# Minibinder design against a Thiothrix MalT-like TPR region domain-containing protein

Target sequence: MSLGKIGDILQAQGKLEEAKAAFEKSQSIHQTLTDKYPSYPRFQGDIASSLESIGDILQAQGKLEEAKSVFEKSLTIRQTLADNDPSNAGWQTDVVFSHQKLMAISLEKGDKKEARKHVKAALAILEPLEKAGLLNASQQGWPGYMKEKLNELE

Starting binder sequence: SVESIKAFLRELMASLGLSREQQIIMLKKILELAYKRAEEEGGMDEEEFDYADAVEELIKEAEAQQ

Computed backbone of the complex, before any changes:
């Protein structure tokens, strides 16, 4: 192993520790604001939806990597909301929206394997919600749609 | 308070790495969603008013620097 490879490994480990520390700080701040502001989860939901709107614009402009990055940030926020309140079907279906956007971006980039990952993640959320009767009228067709997409991506 | 919400939103927007123009688009969309929800629910409570006020002030601040 060359000295150059050792240096690259140490740099990557350093960036991983920085990312972990930033994530832990962000989670602590999120919990504090959730406790202090009862409407804070709705504010975060608005932020995630606004990021999705920016992603749609970037996708329409053909800036697929930038659109993907913004959709992933929206997914991270929505996943945090869903994890903090697992009984909230609205937060869960918002996560499905983000996976659908990332599936579409993956298909535009020709990455069927990544698209399949997002379809599976969406189905893992949708199937329990459908079984529990928690999908609203506009969402009734979502599980069937995603199952069809999964078959197309095999 | 409005000032603490503004401080939080500034920190969050900085962490998202969006351009100034994209931050203005985000803030205006957030405000649109807040007012649409208020119309559907028949109003805003005090916390939601403070949130909307904070967003409006940030929009004015961002536009004044252009």
């Amino acid at each position: 192993m060359s000295l150059g490879k050792i240096g690259d490994i140490l740099q990557a480990q350093g960036k991983l520790e920085e990312a972990k520390a930033a994530f832990e700080k962000s989670q602590s701040i999120h919990q504090t604001l959730t406790d202090k502001y009862p409407s804070y989860p709705r504010f975060q939901g608005d932020i995630a939806s606004s990021l999705e709107s920016i992603g749609d614009i970037l996708q329409a402009q053909g800036k697929l990597e930038e659109a993907k990055s913004v959709f992933e940030k929206s997914l991270t926020i929505r996943q945090t909301l869903a994890d903090n309140d697992p009984s909230n079907a609205g937060w869960q279906t918002d996560v499905v929206f983000s996976h659908q956007k990332l599936m579409a971006i993956s298909l535009e980039k020709g990455d069927k394997k990544e698209a399949r990952k997002h379809v599976k993640a969406a189905l893992a959320i949708l199937e329990p919600l459908e079984k529990a009767g928690l999908l609203n009228a506009s969402q009734q067709g979502w599980p069937g749609y995603m199952k069809e997409k999964l078959n197309e991506l095999e | 308070s409005v000032e603490s919400i503004k401080a939080f939103l500034r920190e969050l927007m900085a962490s998202l790495g969006l351009s100034r123009e994209q931050q203005i688009i985000m803030l205006k969309k957030i405000l649109e969603l807040a007012y649409k929800r208020a119309e559907e629910e028949g109003g805003m409570d005090e916390e939601e008013f403070d949130y909307a006020d904070a967003v409006e002030e940030l929009i004015k601040e961002a536009e004044a620097q252009q």

All structures and outcomes here were computed, not measured, with each effect drawn from a comparison of predicted interfaces.

## The surface around target F43 and Q44

Once the binder carried S4->E and Y51->F, it was predicted to bind more tightly, and this variant became the parent sequence (the best design so far). S4 had only grazed target Y37, whereas E4 formed a salt bridge with target K36. Position 51, in helix 3, gave up a hydrogen bond to target D46 but extended its packing from target F43 to Y37, S39 and Y40. Either mutation could have supplied the gain.

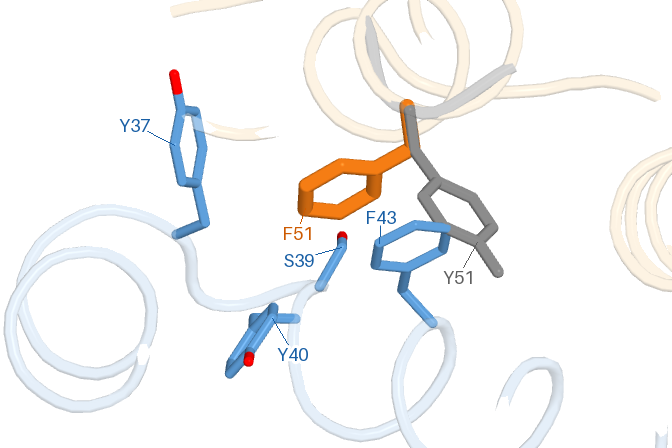
Y51->F beside target Y37, S39, Y40 and F43, with the old binder laid onto the new pose (old side chain gray, new orange, target residues blue). In every panel, a dashed line is a polar contact in that particular model; the description keeps to bonds found in a majority of the models.

Following F8->Y and E47->I, the binder was expected to bind about as tightly as the parent sequence, which stayed in place. In helix 1, the ring at position 8 left target I29 and L33 for Q44 and I47, hydrogen bonding to Q44. Binder loop position 47 lost its hydrogen bonds to target S39 and kept only packing against Y37. Gain and loss may have cancelled.

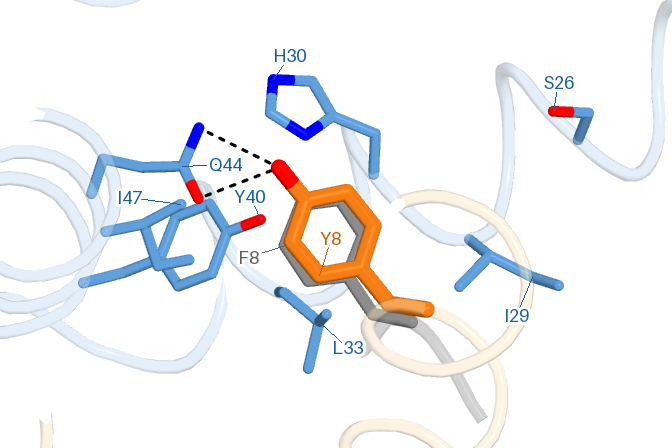
F8->Y among target I29, L33, Q44 and I47.

The predicted outcome of F8->Y, A34->I and E47->I was an improvement, and all three were carried forward. Only A34->I distinguished this variant from the previous one, so it earned the credit in this background. Alanine in helix 2 had scarcely reached target D46, while isoleucine packed against target F43, probably covering more of that hydrophobic ring.

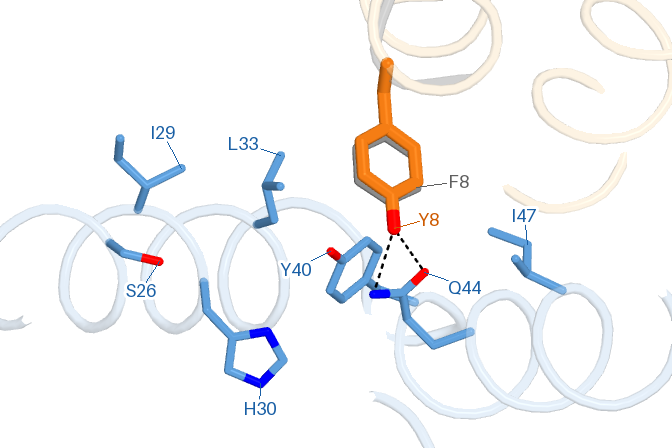
F8->Y with target I29, L33, Q44 and I47.

In the variant with L33->R and F51->Y, modelled recognition of the target was far poorer. Binder L33 had packed against target D46, and arginine added a salt bridge to it and a hydrogen bond to S49. Y51, however, kept only target F43, losing Y37, S39 and Y40. The new polar bonds may not have repaid that lost packing.

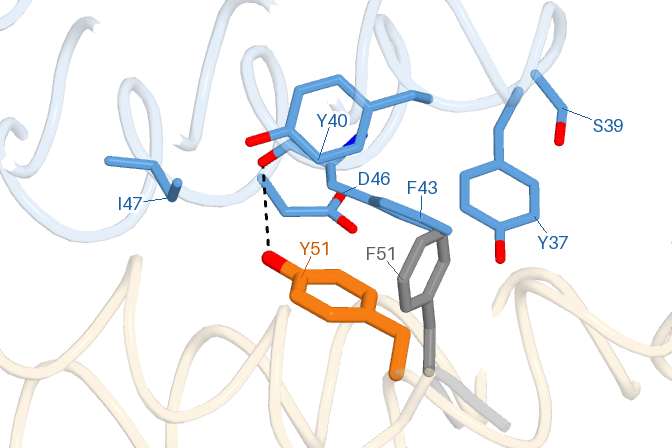
F51->Y near target Y37, S39, Y40 and F43.

## Helix 2 and the target surface from R42 to I57

Relative to the parent sequence, K29->F with L33->P made the predicted interaction weaker. Binder F29 reached beyond the lysine's partner, target S50, to S53, I54 and I57, although binder I25 lost I57. P33 still touched target D46, but proline lacks the backbone NH that a helix needs and may have strained helix 2.

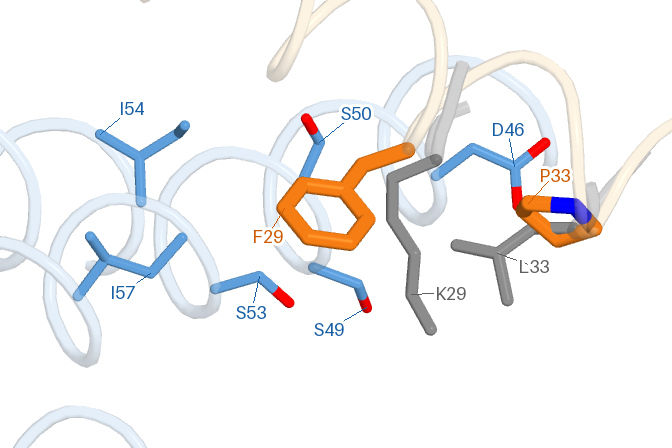
K29->F and L33->P along target D46, S50, S53, I54 and I57.

With M26->V, R37->Q and D45->K in place, the binder was predicted to bind far more loosely. The shorter V26 kept target I54 but no longer reached L51. Q37 still lay against target R42 without the arginine's like charge, but forfeited the salt bridge to D46. In the binder loop, K45 lost the aspartate's hydrogen bond to target S39. Any of these losses could have contributed.

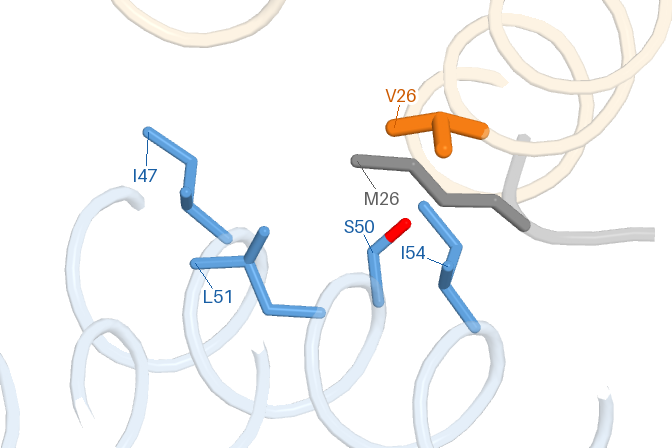
M26->V beside target L51 and I54.

Following I25->V and I30->Y, the binder was expected to bind far less tightly, and it could not be placed reliably on the target. Binder I25 had covered target I54 and I57, while I30 had sat among target F43, D46, I47 and S50. Tyrosine may have been too bulky for that central site, though the trimming at position 25 could also have mattered.

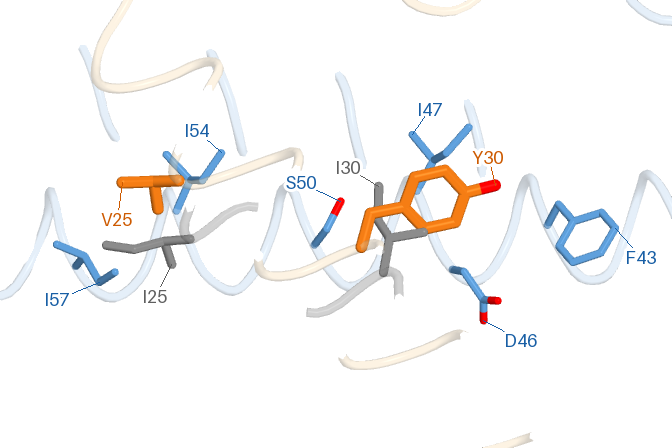
I30->Y and I25->V with target F43, D46, I47, S50, I54 and I57.

## Helix 1 and the loop beside target Y37

The computed outcome of L12->T and E48->D was essentially no change, so neither was kept. Position 12 exchanged packing on target K73 for a hydrogen bond to target S26. The shorter D48 lost contact with target S39 but preserved the salt bridge to R42, suggesting some latitude at both binder positions.

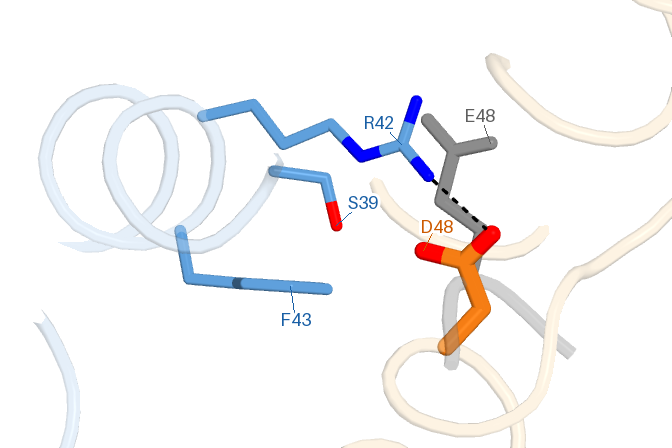
E48->D near target S39 and R42.

In the variant combining Y8->F and L12->T, predicted recognition was far poorer. Without its hydroxyl, residue 8 lost target Q44 and packed on target L33, Y40 and I47. T12 moved from target K73 to I47, and binder I5 and I30 both lost target F43. Since L12->T had just been tolerated alongside another mutation, Y8->F was the likelier cause, perhaps worsened by the pairing.

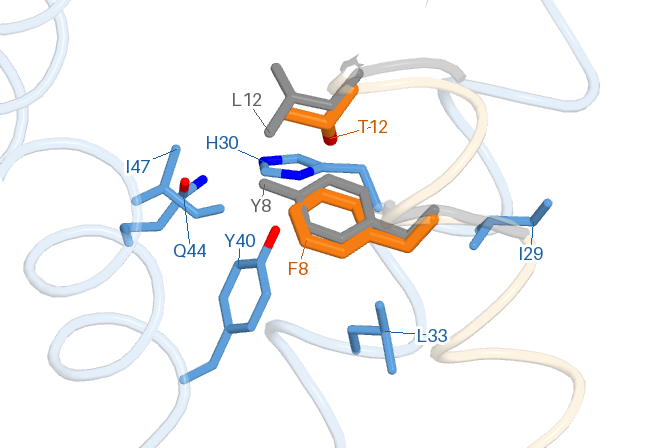
Y8->F and L12->T near target L33, Y40, Q44 and I47, with the old binder laid onto the new pose.

Compared with the parent sequence, Y8->F with I34->L weakened the modelled interaction. L34 packed on target F43 as isoleucine had, whereas F8 left target Q44 and I47 for H30. This again suggested that the tyrosine hydroxyl held the ring in a useful position, although the altered shape at position 34 could not be excluded.

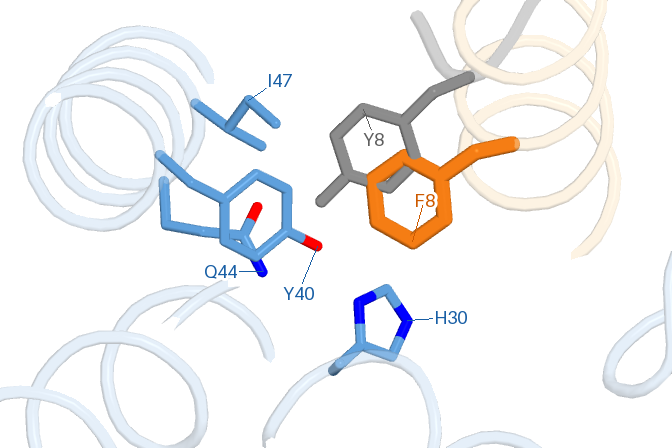
Y8->F among target H30, Q44 and I47.

Once I5->V and A52->V were introduced, the binder was predicted to bind more tightly, giving a new parent sequence. V5 retained the packing on target F43, and position 52 had no consistent target contact before or after, so direct contacts did not explain the gain. Nearby, binder E48 and D50 settled against target Y37, with D50 hydrogen bonding to it. Binder I47 left Y37, D45 lost its bond to target S39, and E48 lost its salt bridge to target R42. The benefit may have come indirectly through this rearrangement.

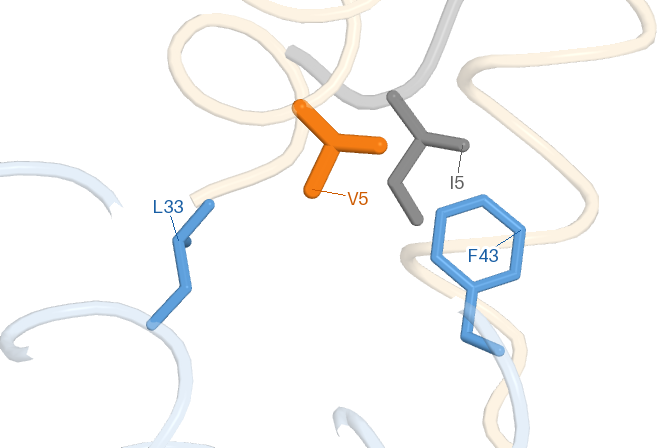
I5->V beside target L33 and F43.

Following V5->I and Y8->F, the binder was expected to bind less tightly. I5 touched target Y37 as well as F43, but F8 abandoned target Q44 and I47 for I29, H30 and L33. Each replacement of Y8 by phenylalanine had now accompanied a loss, although none had been made alone.

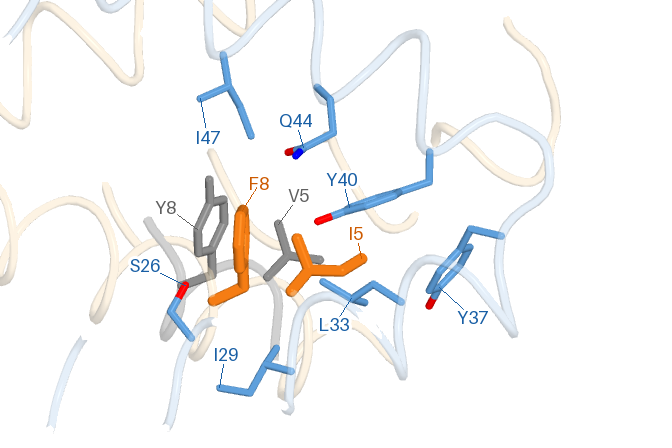
Y8->F and V5->I near target I29, L33, Y37, Q44 and I47.

The predicted outcome of E4->S, V5->I and D50->E was little change, and the parent sequence was retained. S4 lost the salt bridge to target K36, E50 lost the hold on target Y37, and I5 stayed on target F43. Binder D45, I47 and E48 regained contacts with target S39 or Y37, which may have compensated. The tolerance of I5 here also pointed to Y8->F as the source of the preceding loss.

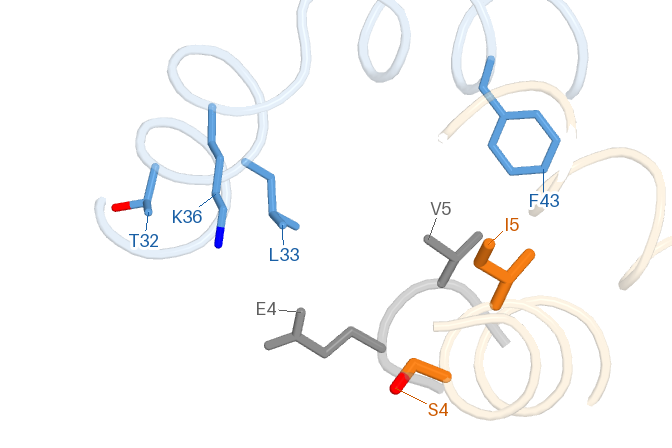
V5->I and E4->S near target K36 and F43.

In the variant carrying Y8->W, E48->F and V55->A, computed recognition was far poorer. Tryptophan packed on target I29, H30 and I47 but made no bond to Q44. F48 shifted from target Y37 to F43, while the small A55 in helix 3 lost F43, as did binder V5. The added aromatic bulk apparently could not replace the original fit.

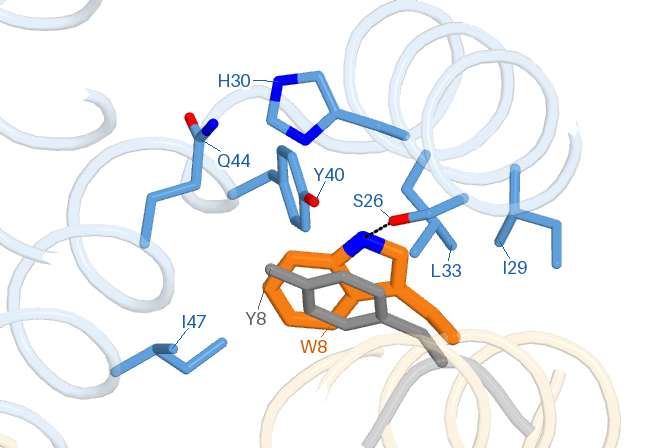
Y8->W among target I29, H30, Q44 and I47.

## The rim of the interface

Relative to the parent sequence, Q22->H with E41->P made the predicted interaction weaker. Early in helix 2, histidine packed on target I54 and L58, which glutamine had only brushed. At the other end, proline removed the salt bridge to target R42. Losing that charge pair, or distorting the helix end, plausibly outweighed the added packing.

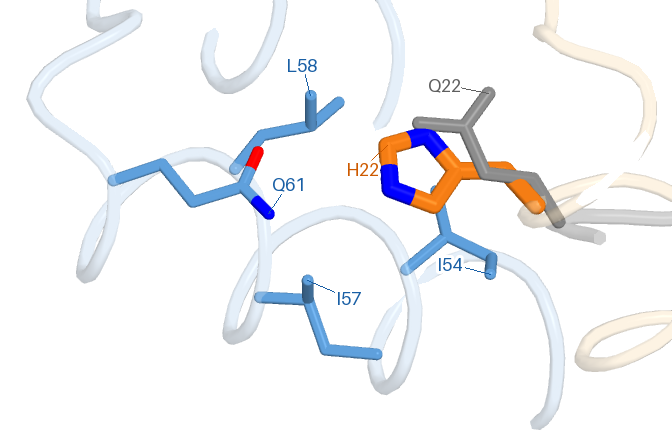
Q22->H beside target I54 and L58.

With L12->Y, Q22->W and I34->N, the binder was predicted to bind about as before, and the variant was set aside. Y12 moved from target K73 to I47 and L51, and W22 turned a glancing contact into packing on target I54, I57 and L58. N34 lost target F43 and hardly met D46. The new aromatic contacts may have offset the removal of the isoleucine.

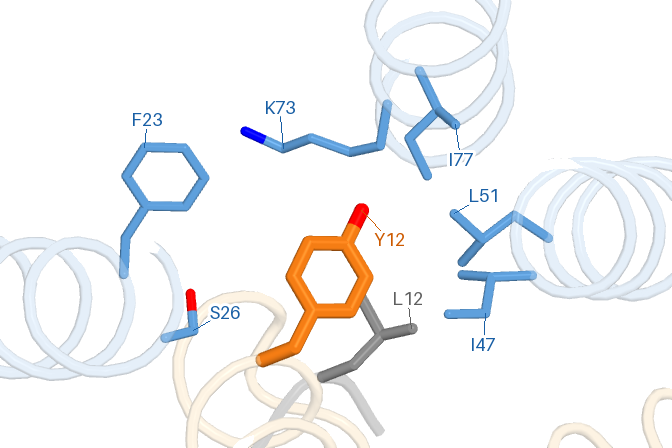
L12->Y near target I47, L51 and K73.

Following S1->E, Y8->R and L18->Y, the binder was expected to bind far less tightly, and no dependable binding pose emerged. In the parent sequence, the S1 backbone had hydrogen bonded to target Y37, Y8 had engaged target Q44 and I47, and L18 had lightly touched target I54 and V70. A charge in the largely hydrophobic site of Y8 was a plausible cause, but it was not isolated.

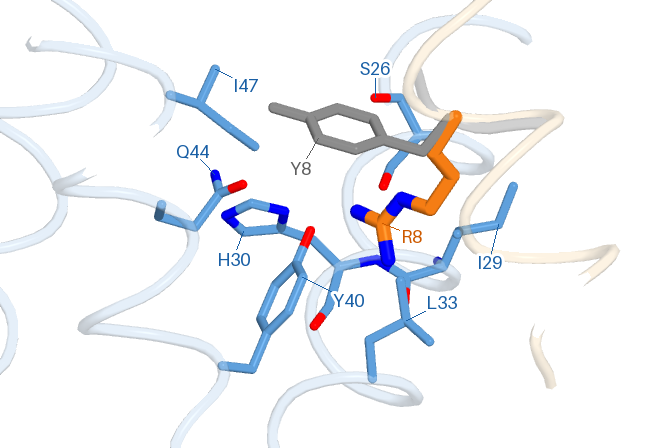
Y8->R near target Q44 and I47, with the variant laid onto the earlier design's pose.

The modelled outcome of E4->L and L33->F was a loss. L4 traded the salt bridge to target K36 for packing on target T32 and L33. Binder F33 kept target D46 and added S49 and S50, a polar patch that may offer little to a phenyl ring. Because E4 had been removed earlier without a net penalty, the missing salt bridge was not a sure explanation.

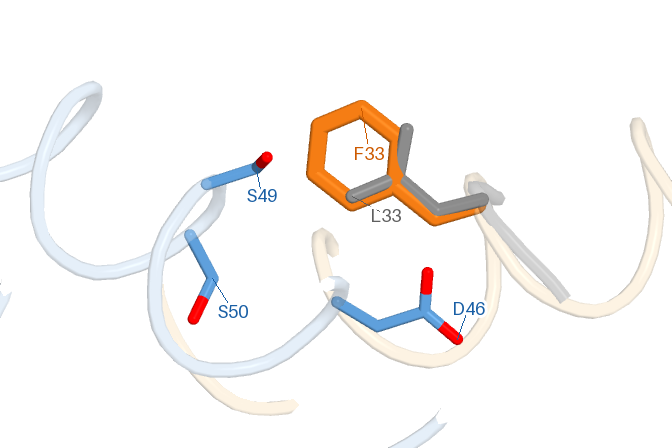
L33->F against target D46, S49 and S50.

## What the predictions favored

The best design was the variant that introduced I5->V and A52->V, which also inherited S4->E, F8->Y, A34->I, E47->I and Y51->F. It had a confidently modelled interface and was predicted to bind far better than the starting binder.

Final binder sequence: SVEEVKAYLRELMASLGLSREQQIIMLKKILELIYKRAEEEGGMDEIEFDFVDAVEELIKEAEAQQ

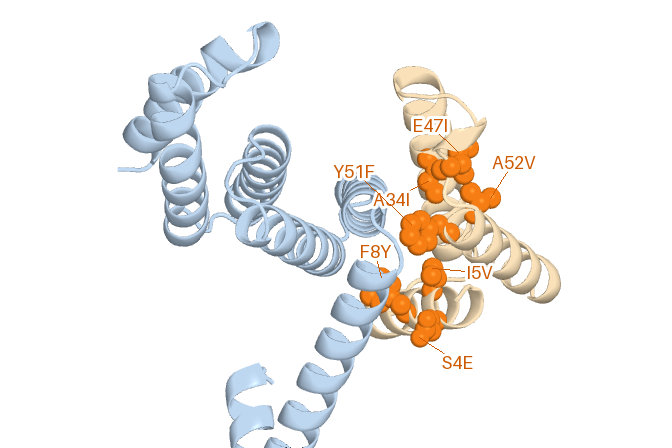
The whole final complex, with the target pale blue, the binder pale orange and side chains that differ from the start as orange spheres.

The predictions favored a hydrophobic cluster around target F43, built from binder V5, I30, I34, F51 and V55, with the clearest single benefit coming from isoleucine in place of alanine at 34. Once that cluster was in place, they favored tyrosine at binder position 8, hydrogen bonded to target Q44 and packed on target I47. Binder I25 and M26 extended the nonpolar contact across target L51, I54 and I57.

At the polar edge, the favored design paired binder R37 with target D46 and binder E41 with target R42. The contacts of binder E4 with target K36 and binder D50 with target Y37 appeared more exchangeable, as did the side chain at binder position 12.

Although these mutations came in combinations, the predictions argued against phenylalanine, tryptophan or arginine in place of binder Y8, tyrosine at 30 or 51, and shorter side chains at 25, 26 or 55. They also disfavored proline in helix 2, and every replacement of binder L33 accompanied a loss. Preserving the fit around target F43, Q44 and I47 appeared to matter more than adding contacts.